The target is a glutaredoxin from Eubacteriales.

Target sequence: MEIILFEYPGCPYCRQAERIIKQLKEEHPEYQNIEITVIDEVEHPEIADQYQYYYTPCFFKDRTKLYEADPSWSEGEVKEKLNRMFQELAK

Starting nanobody, numbered sequentially like the target rather than by an antibody scheme: EVQLVESGGGLVQPGGSLRLSCAASGFTIDIYVMAWFRQAPGKEREGVSGIDSRDGNTYYADSVKGRFTISSDNAKNTVYLQMNSLRPEDTAVYYCARPKRYVFDLLNPEYMSYWGKGTLVTVSS

Co-folded model of the target and the binder:
Amino acid sequence: MEIILFEYPGCPYCRQAERIIKQLKEEHPEYQNIEITVIDEVEHPEIADQYQYYYTPCFFKDRTKLYEADPSWSEGEVKEKLNRMFQELAK
Amino acid sequence: EVQLVESGGGLVQPGGSLRLSCAASGFTIDIYVMAWFRQAPGKEREGVSGIDSRDGNTYYADSVKGRFTISSDNAKNTVYLQMNSLRPEDTAVYYCARPKRYVFDLLNPEYMSYWGKGTLVTVSS
Repeated sequence: MEIILFEYPGCPYCRQAERIIKQLKEEHPEYQNIEITVIDEVEHPEIADQYQYYYTPCFFKDRTKLYEADPSWSEGEVKEKLNRMFQELAK
Repeated sequence: EVQLVESGGGLVQPGGSLRLSCAASGFTIDIYVMAWFRQAPGKEREGVSGIDSRDGNTYYADSVKGRFTISSDNAKNTVYLQMNSLRPEDTAVYYCARPKRYVFDLLNPEYMSYWGKGTLVTVSS
């Protein structure tokens, strides 16, 4: 099962998610083995164009969207939603 | 298919005004970011102004701030650039553009995926 993260370096929500994912993996040893392939959508638009999404960061498992950023979310909401995603992936 | 068609360019004297239009088709502008760029002869394409249609926030290059106003009309699926107090250095081909996905830096041409063909603005006596 391949987990893909679409992002780009200048995206503030992507940097926020990186920080939160580090926290979640430190807090939850069962998340450590979840491997995520990071695709820079600006450098690789030909890959990103195969998926339907608008905001970054956006996570897919195969072709199913797991998480798409929303500018209205607080950092606490982001952490909660990312934790829920990781809980499902850790099963 | 996504298409962007600019219009409204022309010859104008310094201090004059022009209004550029960008008619969009193949998508509705109301949830996308849209931006204007310009390219003068022998220069690189540069960001002029952008609008986030979702929340109405607008962005401007320092060189045009206070003189140019970007706006949108969702009913007409059109973005406008009102250019006032024009200067000879504003002479360029003006392009309307849209990224495929949301970007925080609307004035970076590297992030744009769809471009119009441009409309020429000449500011000269």

Every structure and binding effect described here is a computed prediction, not a measurement.

The first mutant has methionine in place of Val33, in the nanobody's CDR1. The starting design, which serves as the baseline, has no reliable docked arrangement, so valine's contacts are unknown. The substitution is predicted to impair binding. The mutant cannot be placed reliably either, leaving no contacts to explain the result.

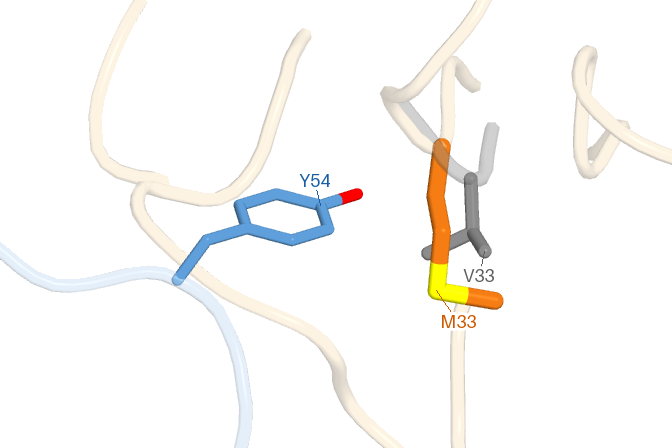
Methionine in place of Val33 near target Tyr54, with the old side chain gray, the new one orange and the target blue. Each close-up shows one of several predicted models, with close polar atoms joined by dashes; the discussion ignores those that don't recur across predictions.

Histidine in place of Tyr102 alters CDR3, again at a position with no assignable contacts. Predicted binding is improved, and this mutant becomes the baseline. A defined complex emerges, in which His102 lies against target Tyr54 and Tyr55 and forms a main-chain hydrogen bond with the Tyr54 backbone. The smaller ring may let the two backbones approach.

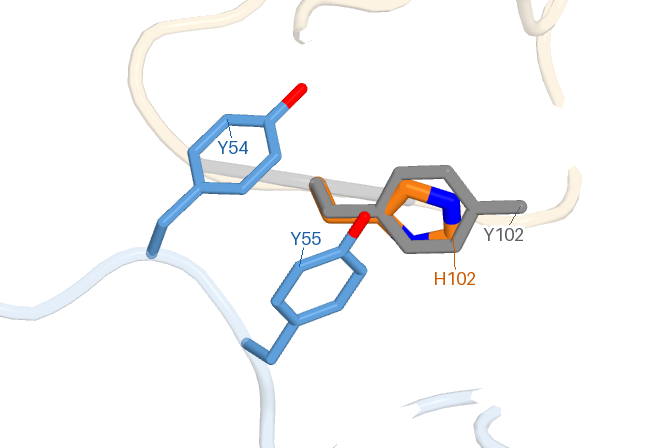
Histidine in place of Tyr102, with target Tyr54 and Tyr55.

Two CDR3 substitutions come together: isoleucine in place of Arg101 and threonine in place of Phe104. The arginine forms salt bridges with target Glu41 and Asp49, hydrogen-bonds to Tyr53 and touches Ala48 and Tyr54. The phenylalanine rests on target Cys11, Pro12 and Tyr13, its backbone bonded to Tyr8. The pair is predicted to be strongly deleterious. Docking becomes uncertain, perhaps through loss of the charge, the aromatic surface or both.

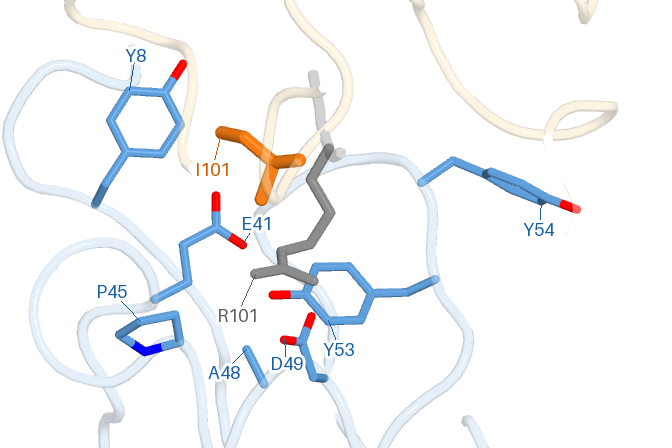
Isoleucine in place of Arg101, with target residues including Glu41, Asp49 and Tyr53.

Tryptophan in place of His102 changes the ring that lies against target Tyr54 and Tyr55. Predicted binding is sharply reduced, and no dependable complex forms. Since tyrosine also fares worse than histidine, the site probably has little room for larger rings.

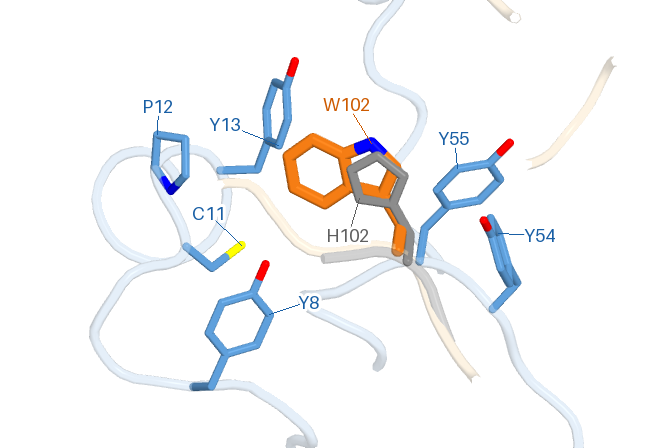
Tryptophan in place of His102, with target Tyr54, Tyr55 and nearby residues.

Arginine in place of His102 is combined with methionine in place of Phe104, altering the contacts with target Tyr54 and Tyr55 and with Cys11, Pro12 and Tyr13. The combination is predicted to impair binding. The nanobody has no settled position; flexible chains may replace the rings poorly, though neither substitution can be blamed alone.

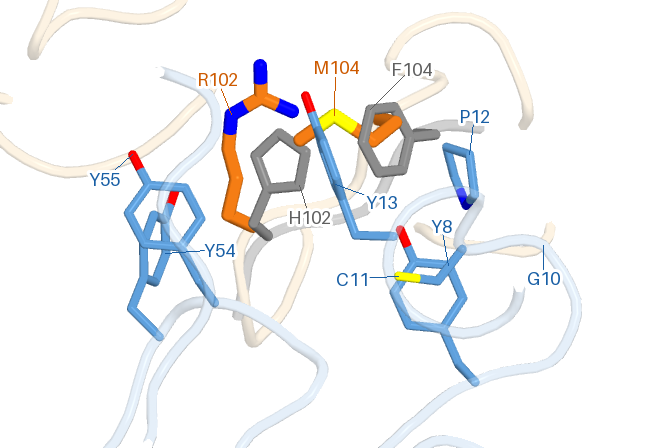
Arginine in place of His102 and methionine in place of Phe104, with target residues including Pro12, Tyr13, Tyr54 and Tyr55.

Serine in place of Val33 changes a CDR1 residue whose backbone now hydrogen-bonds to target Tyr54. It is predicted to be deleterious, and the docking is no longer reliable. Serine has the same backbone groups, so the lost bond is not an obvious explanation; valine's shape may help support the loop.

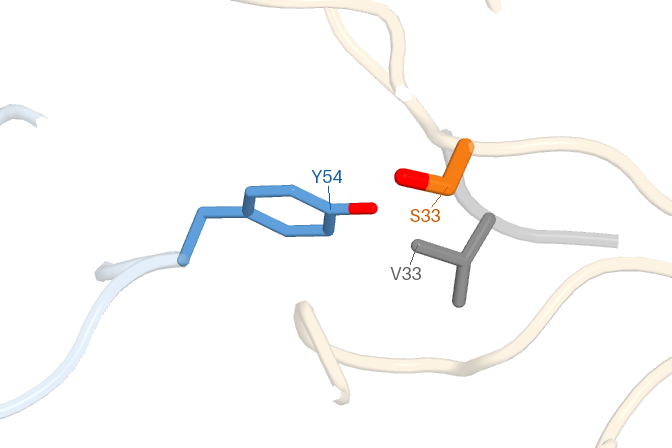
Serine in place of Val33, with target Tyr54.

Proline in place of Val33 accompanies tryptophan in place of Phe104, at the residues that meet target Tyr54 and the Cys11–Tyr13 stretch, respectively. Predicted binding is greatly improved, and both substitutions enter the baseline. Trp104 keeps phenylalanine's contacts, extends its packing to target Tyr8, Tyr55 and Pro71, and hydrogen-bonds to Thr56, including its backbone. Pro33 only grazes target Tyr54.

CDR2 also rearranges. Binder Asp52 and Asp55 gain hydrogen bonds to target Tyr54 and Tyr55, respectively. Binder Arg54 settles against target Tyr54, giving up a hydrogen bond to Tyr55 and a salt bridge to Asp70, while binder Tyr32 leaves target Tyr54. The indole plausibly fills its site better and proline may stiffen CDR1, but their contributions cannot be separated.

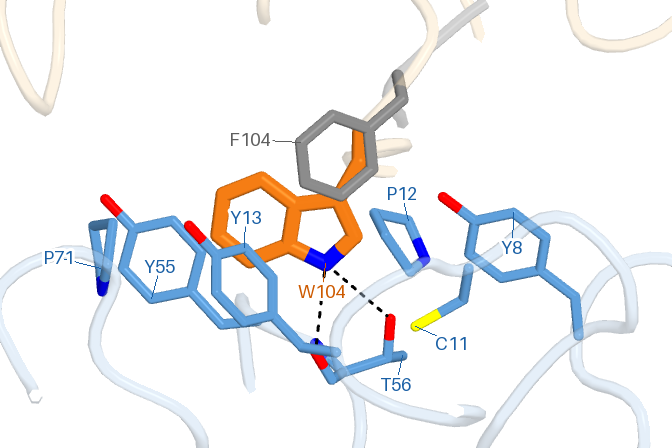
Tryptophan in place of Phe104, with target Tyr8, Cys11, Pro12, Tyr13, Tyr55, Thr56 and Pro71.

Valine in place of Tyr32 changes a CDR1 residue that now has no persistent contact with the target. The substitution is predicted to be beneficial and joins the baseline. Val32 merely brushes target Tyr54, so the contacts do not account for the gain.

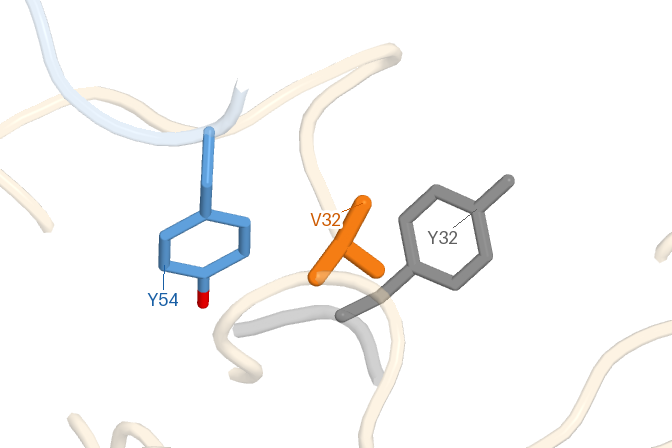
Valine in place of Tyr32, with target Tyr54.

In CDR3, aspartate in place of Tyr111 replaces a ring that leans on target Tyr8 and Val42. This is predicted to impair binding severely. The complex loses its definition, probably because a short, charged side chain cannot cover this largely nonpolar patch.

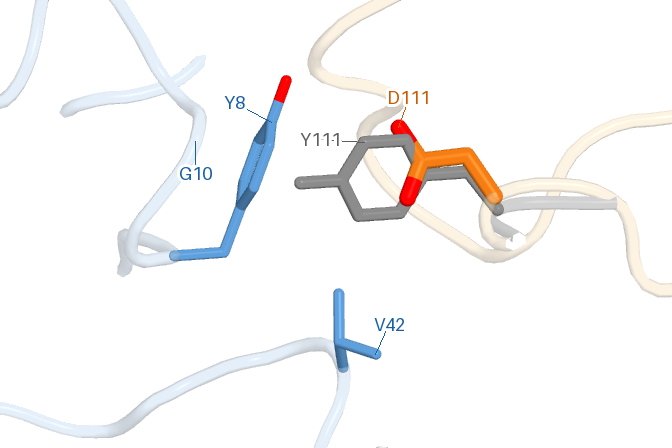
Aspartate in place of Tyr111, laid onto the earlier design's pose, with target Tyr8, Gly10 and Val42.

Lysine in place of Arg54 alters a CDR2 side chain that lies along target Tyr54. Predicted binding is essentially unchanged, and the baseline keeps arginine. Lysine makes the same contact, suggesting that either long, basic side chain serves.

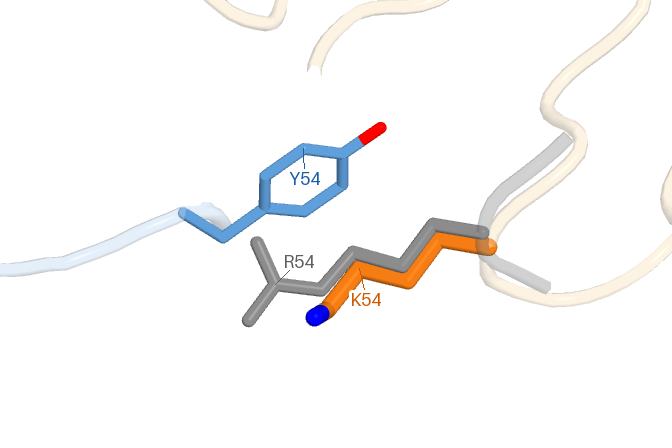
Lysine in place of binder Arg54, with target Tyr54.

Glutamate in place of Asp55 is paired with proline in place of Val103. The aspartate hydrogen-bonds to target Tyr55, and the valine sits against target Tyr8. Together they are predicted to be strongly deleterious. Glu55 retains the bond, but Pro103 hardly reaches Tyr8, and binder Asp52 loses its hold on target Tyr54. Binder Lys100 shifts away from target Pro45, and Pro33 and Arg101 gain some packing. Proline may distort CDR3, or the longer acid may displace CDR2.

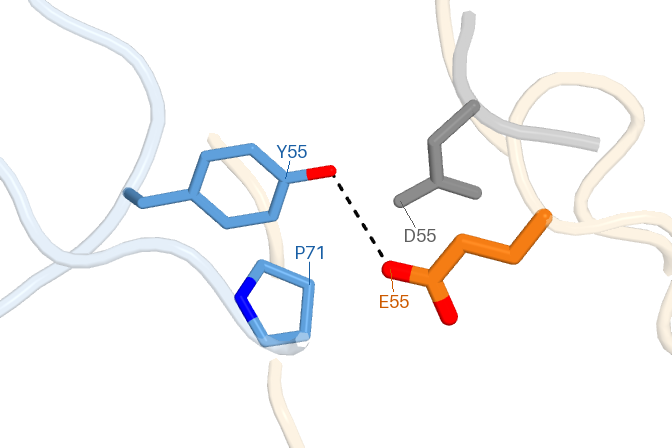
Glutamate in place of binder Asp55, with target Tyr55 and Pro71.

Histidine in place of Trp104 changes the residue that spans target Tyr8, Cys11 to Tyr13, Tyr55, Thr56 and Pro71. Predicted binding is much reduced. His104 hydrogen-bonds to target Tyr8 and the Gly10 backbone and still touches Pro12, but loses Cys11, Tyr13, Tyr55, Thr56 and Pro71. Neighboring contacts shift too, with binder Asp55 releasing target Tyr55. New hydrogen bonds apparently cannot make up for the indole's reach.

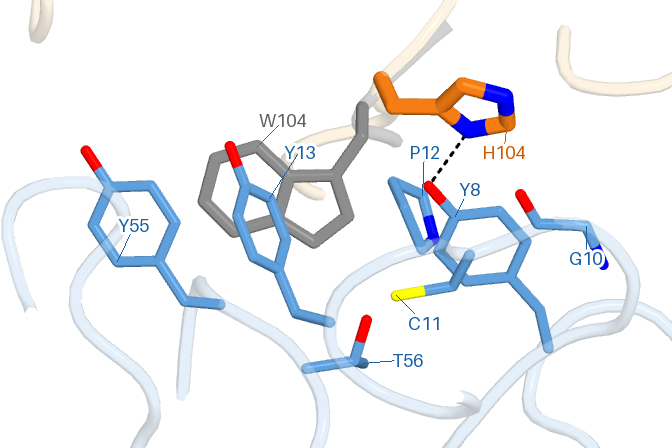
Histidine in place of Trp104, with target residues including Tyr8, Gly10, Pro12 and Thr56.

Another mutant carries phenylalanine in place of Pro33 and lysine in place of Arg101. The proline skims target Tyr54, while the arginine lies against target Glu41 and Ala48 and forms a salt bridge with Asp49. The pair is predicted to impair binding greatly. No reliable complex remains despite the conserved charge. Phenylalanine may crowd CDR1, or lysine may lack arginine's hydrogen-bonding geometry.

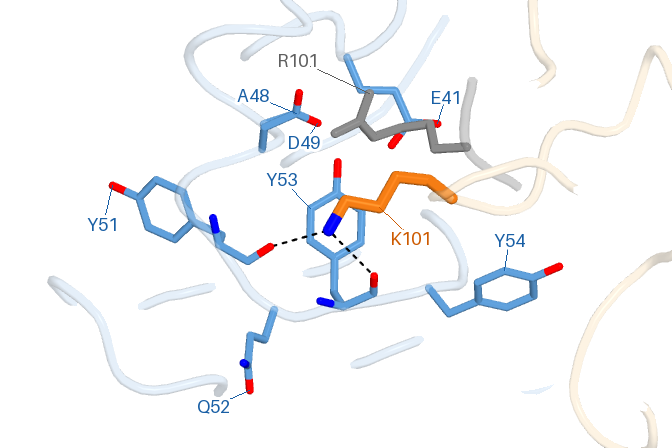
Lysine in place of Arg101, with target residues including Glu41, Ala48 and Asp49.

Leucine in place of Arg101 changes that partner of target Glu41, Ala48 and Asp49 on its own. It is predicted to be highly deleterious, and the docking becomes uncertain. A nonpolar side chain cannot pair with these acids, which probably contributes to the isoleucine mutant's result as well.

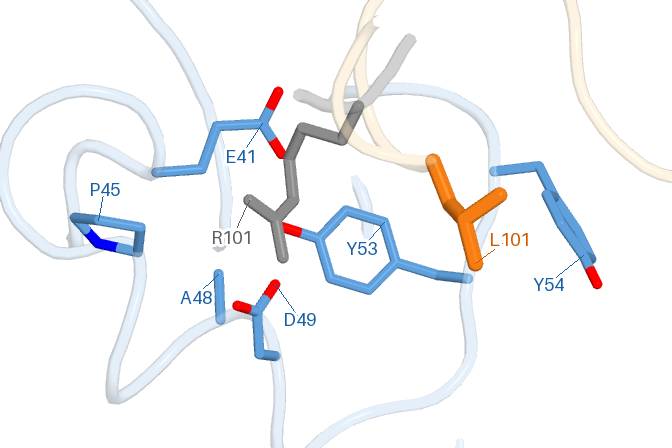
Leucine in place of Arg101, with target residues including Glu41, Ala48 and Asp49.

With tryptophan in place of Tyr111, a different ring faces target Tyr8 and Val42. Predicted binding is reduced. Trp111 keeps both contacts and adds target Pro9, but binder Lys100 loses its salt bridge to Asp49 and Trp104 loses a hydrogen bond to Thr56. The extra bulk may nudge CDR3 out of position.

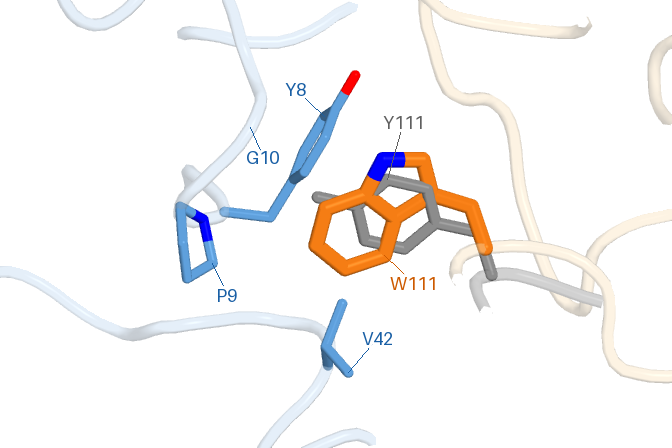
Tryptophan in place of Tyr111, with target Tyr8, Pro9, Gly10 and Val42.

Phenylalanine in place of Asn57 alters a CDR2 residue in faint contact with target Pro71. The substitution is predicted to be neutral and is not retained. The ring does settle against Pro71, but this apparently peripheral contact seems to add little.

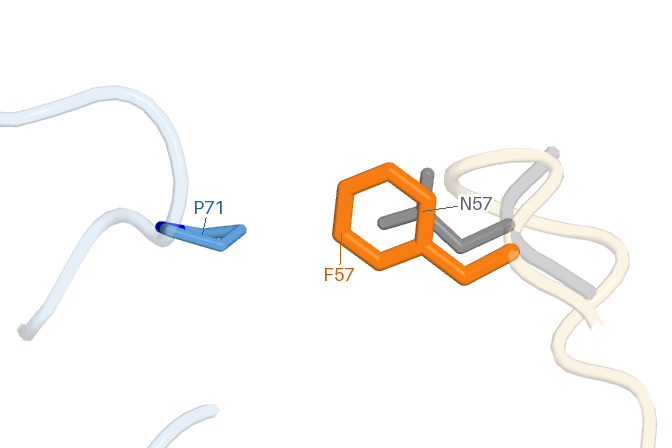
Phenylalanine in place of Asn57, with target Pro71.

The best design carries Val32, Pro33, His102 and Trp104. Its modelled interface is well defined, and its predicted binding is greatly improved over the start.

Final sequence: EVQLVESGGGLVQPGGSLRLSCAASGFTIDIVPMAWFRQAPGKEREGVSGIDSRDGNTYYADSVKGRFTISSDNAKNTVYLQMNSLRPEDTAVYYCARPKRHVWDLLNPEYMSYWGKGTLVTVSS

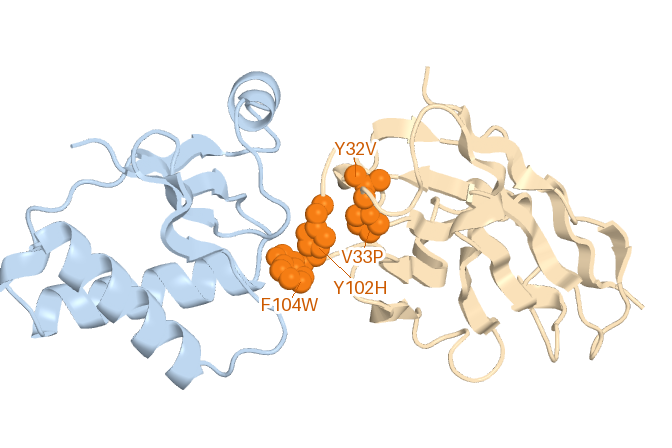
The final complex, with the target pale blue, the nanobody pale orange and the side chains that differ from the start as orange spheres.

The predictions favor an interface carried mainly by CDR3. Binder position 104 suits tryptophan, large enough to span target Tyr8, Cys11 to Tyr13, Tyr55 and Pro71 while bonding to Thr56. Arg101, alongside Lys100, supplies positive charge opposite target Asp49. Position 102 suits the compact histidine ring against target Tyr54 and Tyr55, while Val103 and Tyr111 cover target Tyr8, with Tyr111 also reaching Val42. In support, binder Asp52 and Asp55 hydrogen-bond to target Tyr54 and Tyr55. CDR1 does best with valine at 32 and, in company with Trp104, proline at 33. Binder position 54 tolerates lysine, and 57 tolerates phenylalanine.

The predictions argue against a nonpolar residue at 101, larger rings at 102, histidine at 104, aspartate or tryptophan at 111, and methionine or serine at 33. Glu55 with Pro103 and Phe33 with Lys101 are disfavored as pairs. Added contacts are not sufficient in themselves, particularly when they come at the expense of those already holding CDR3 in place.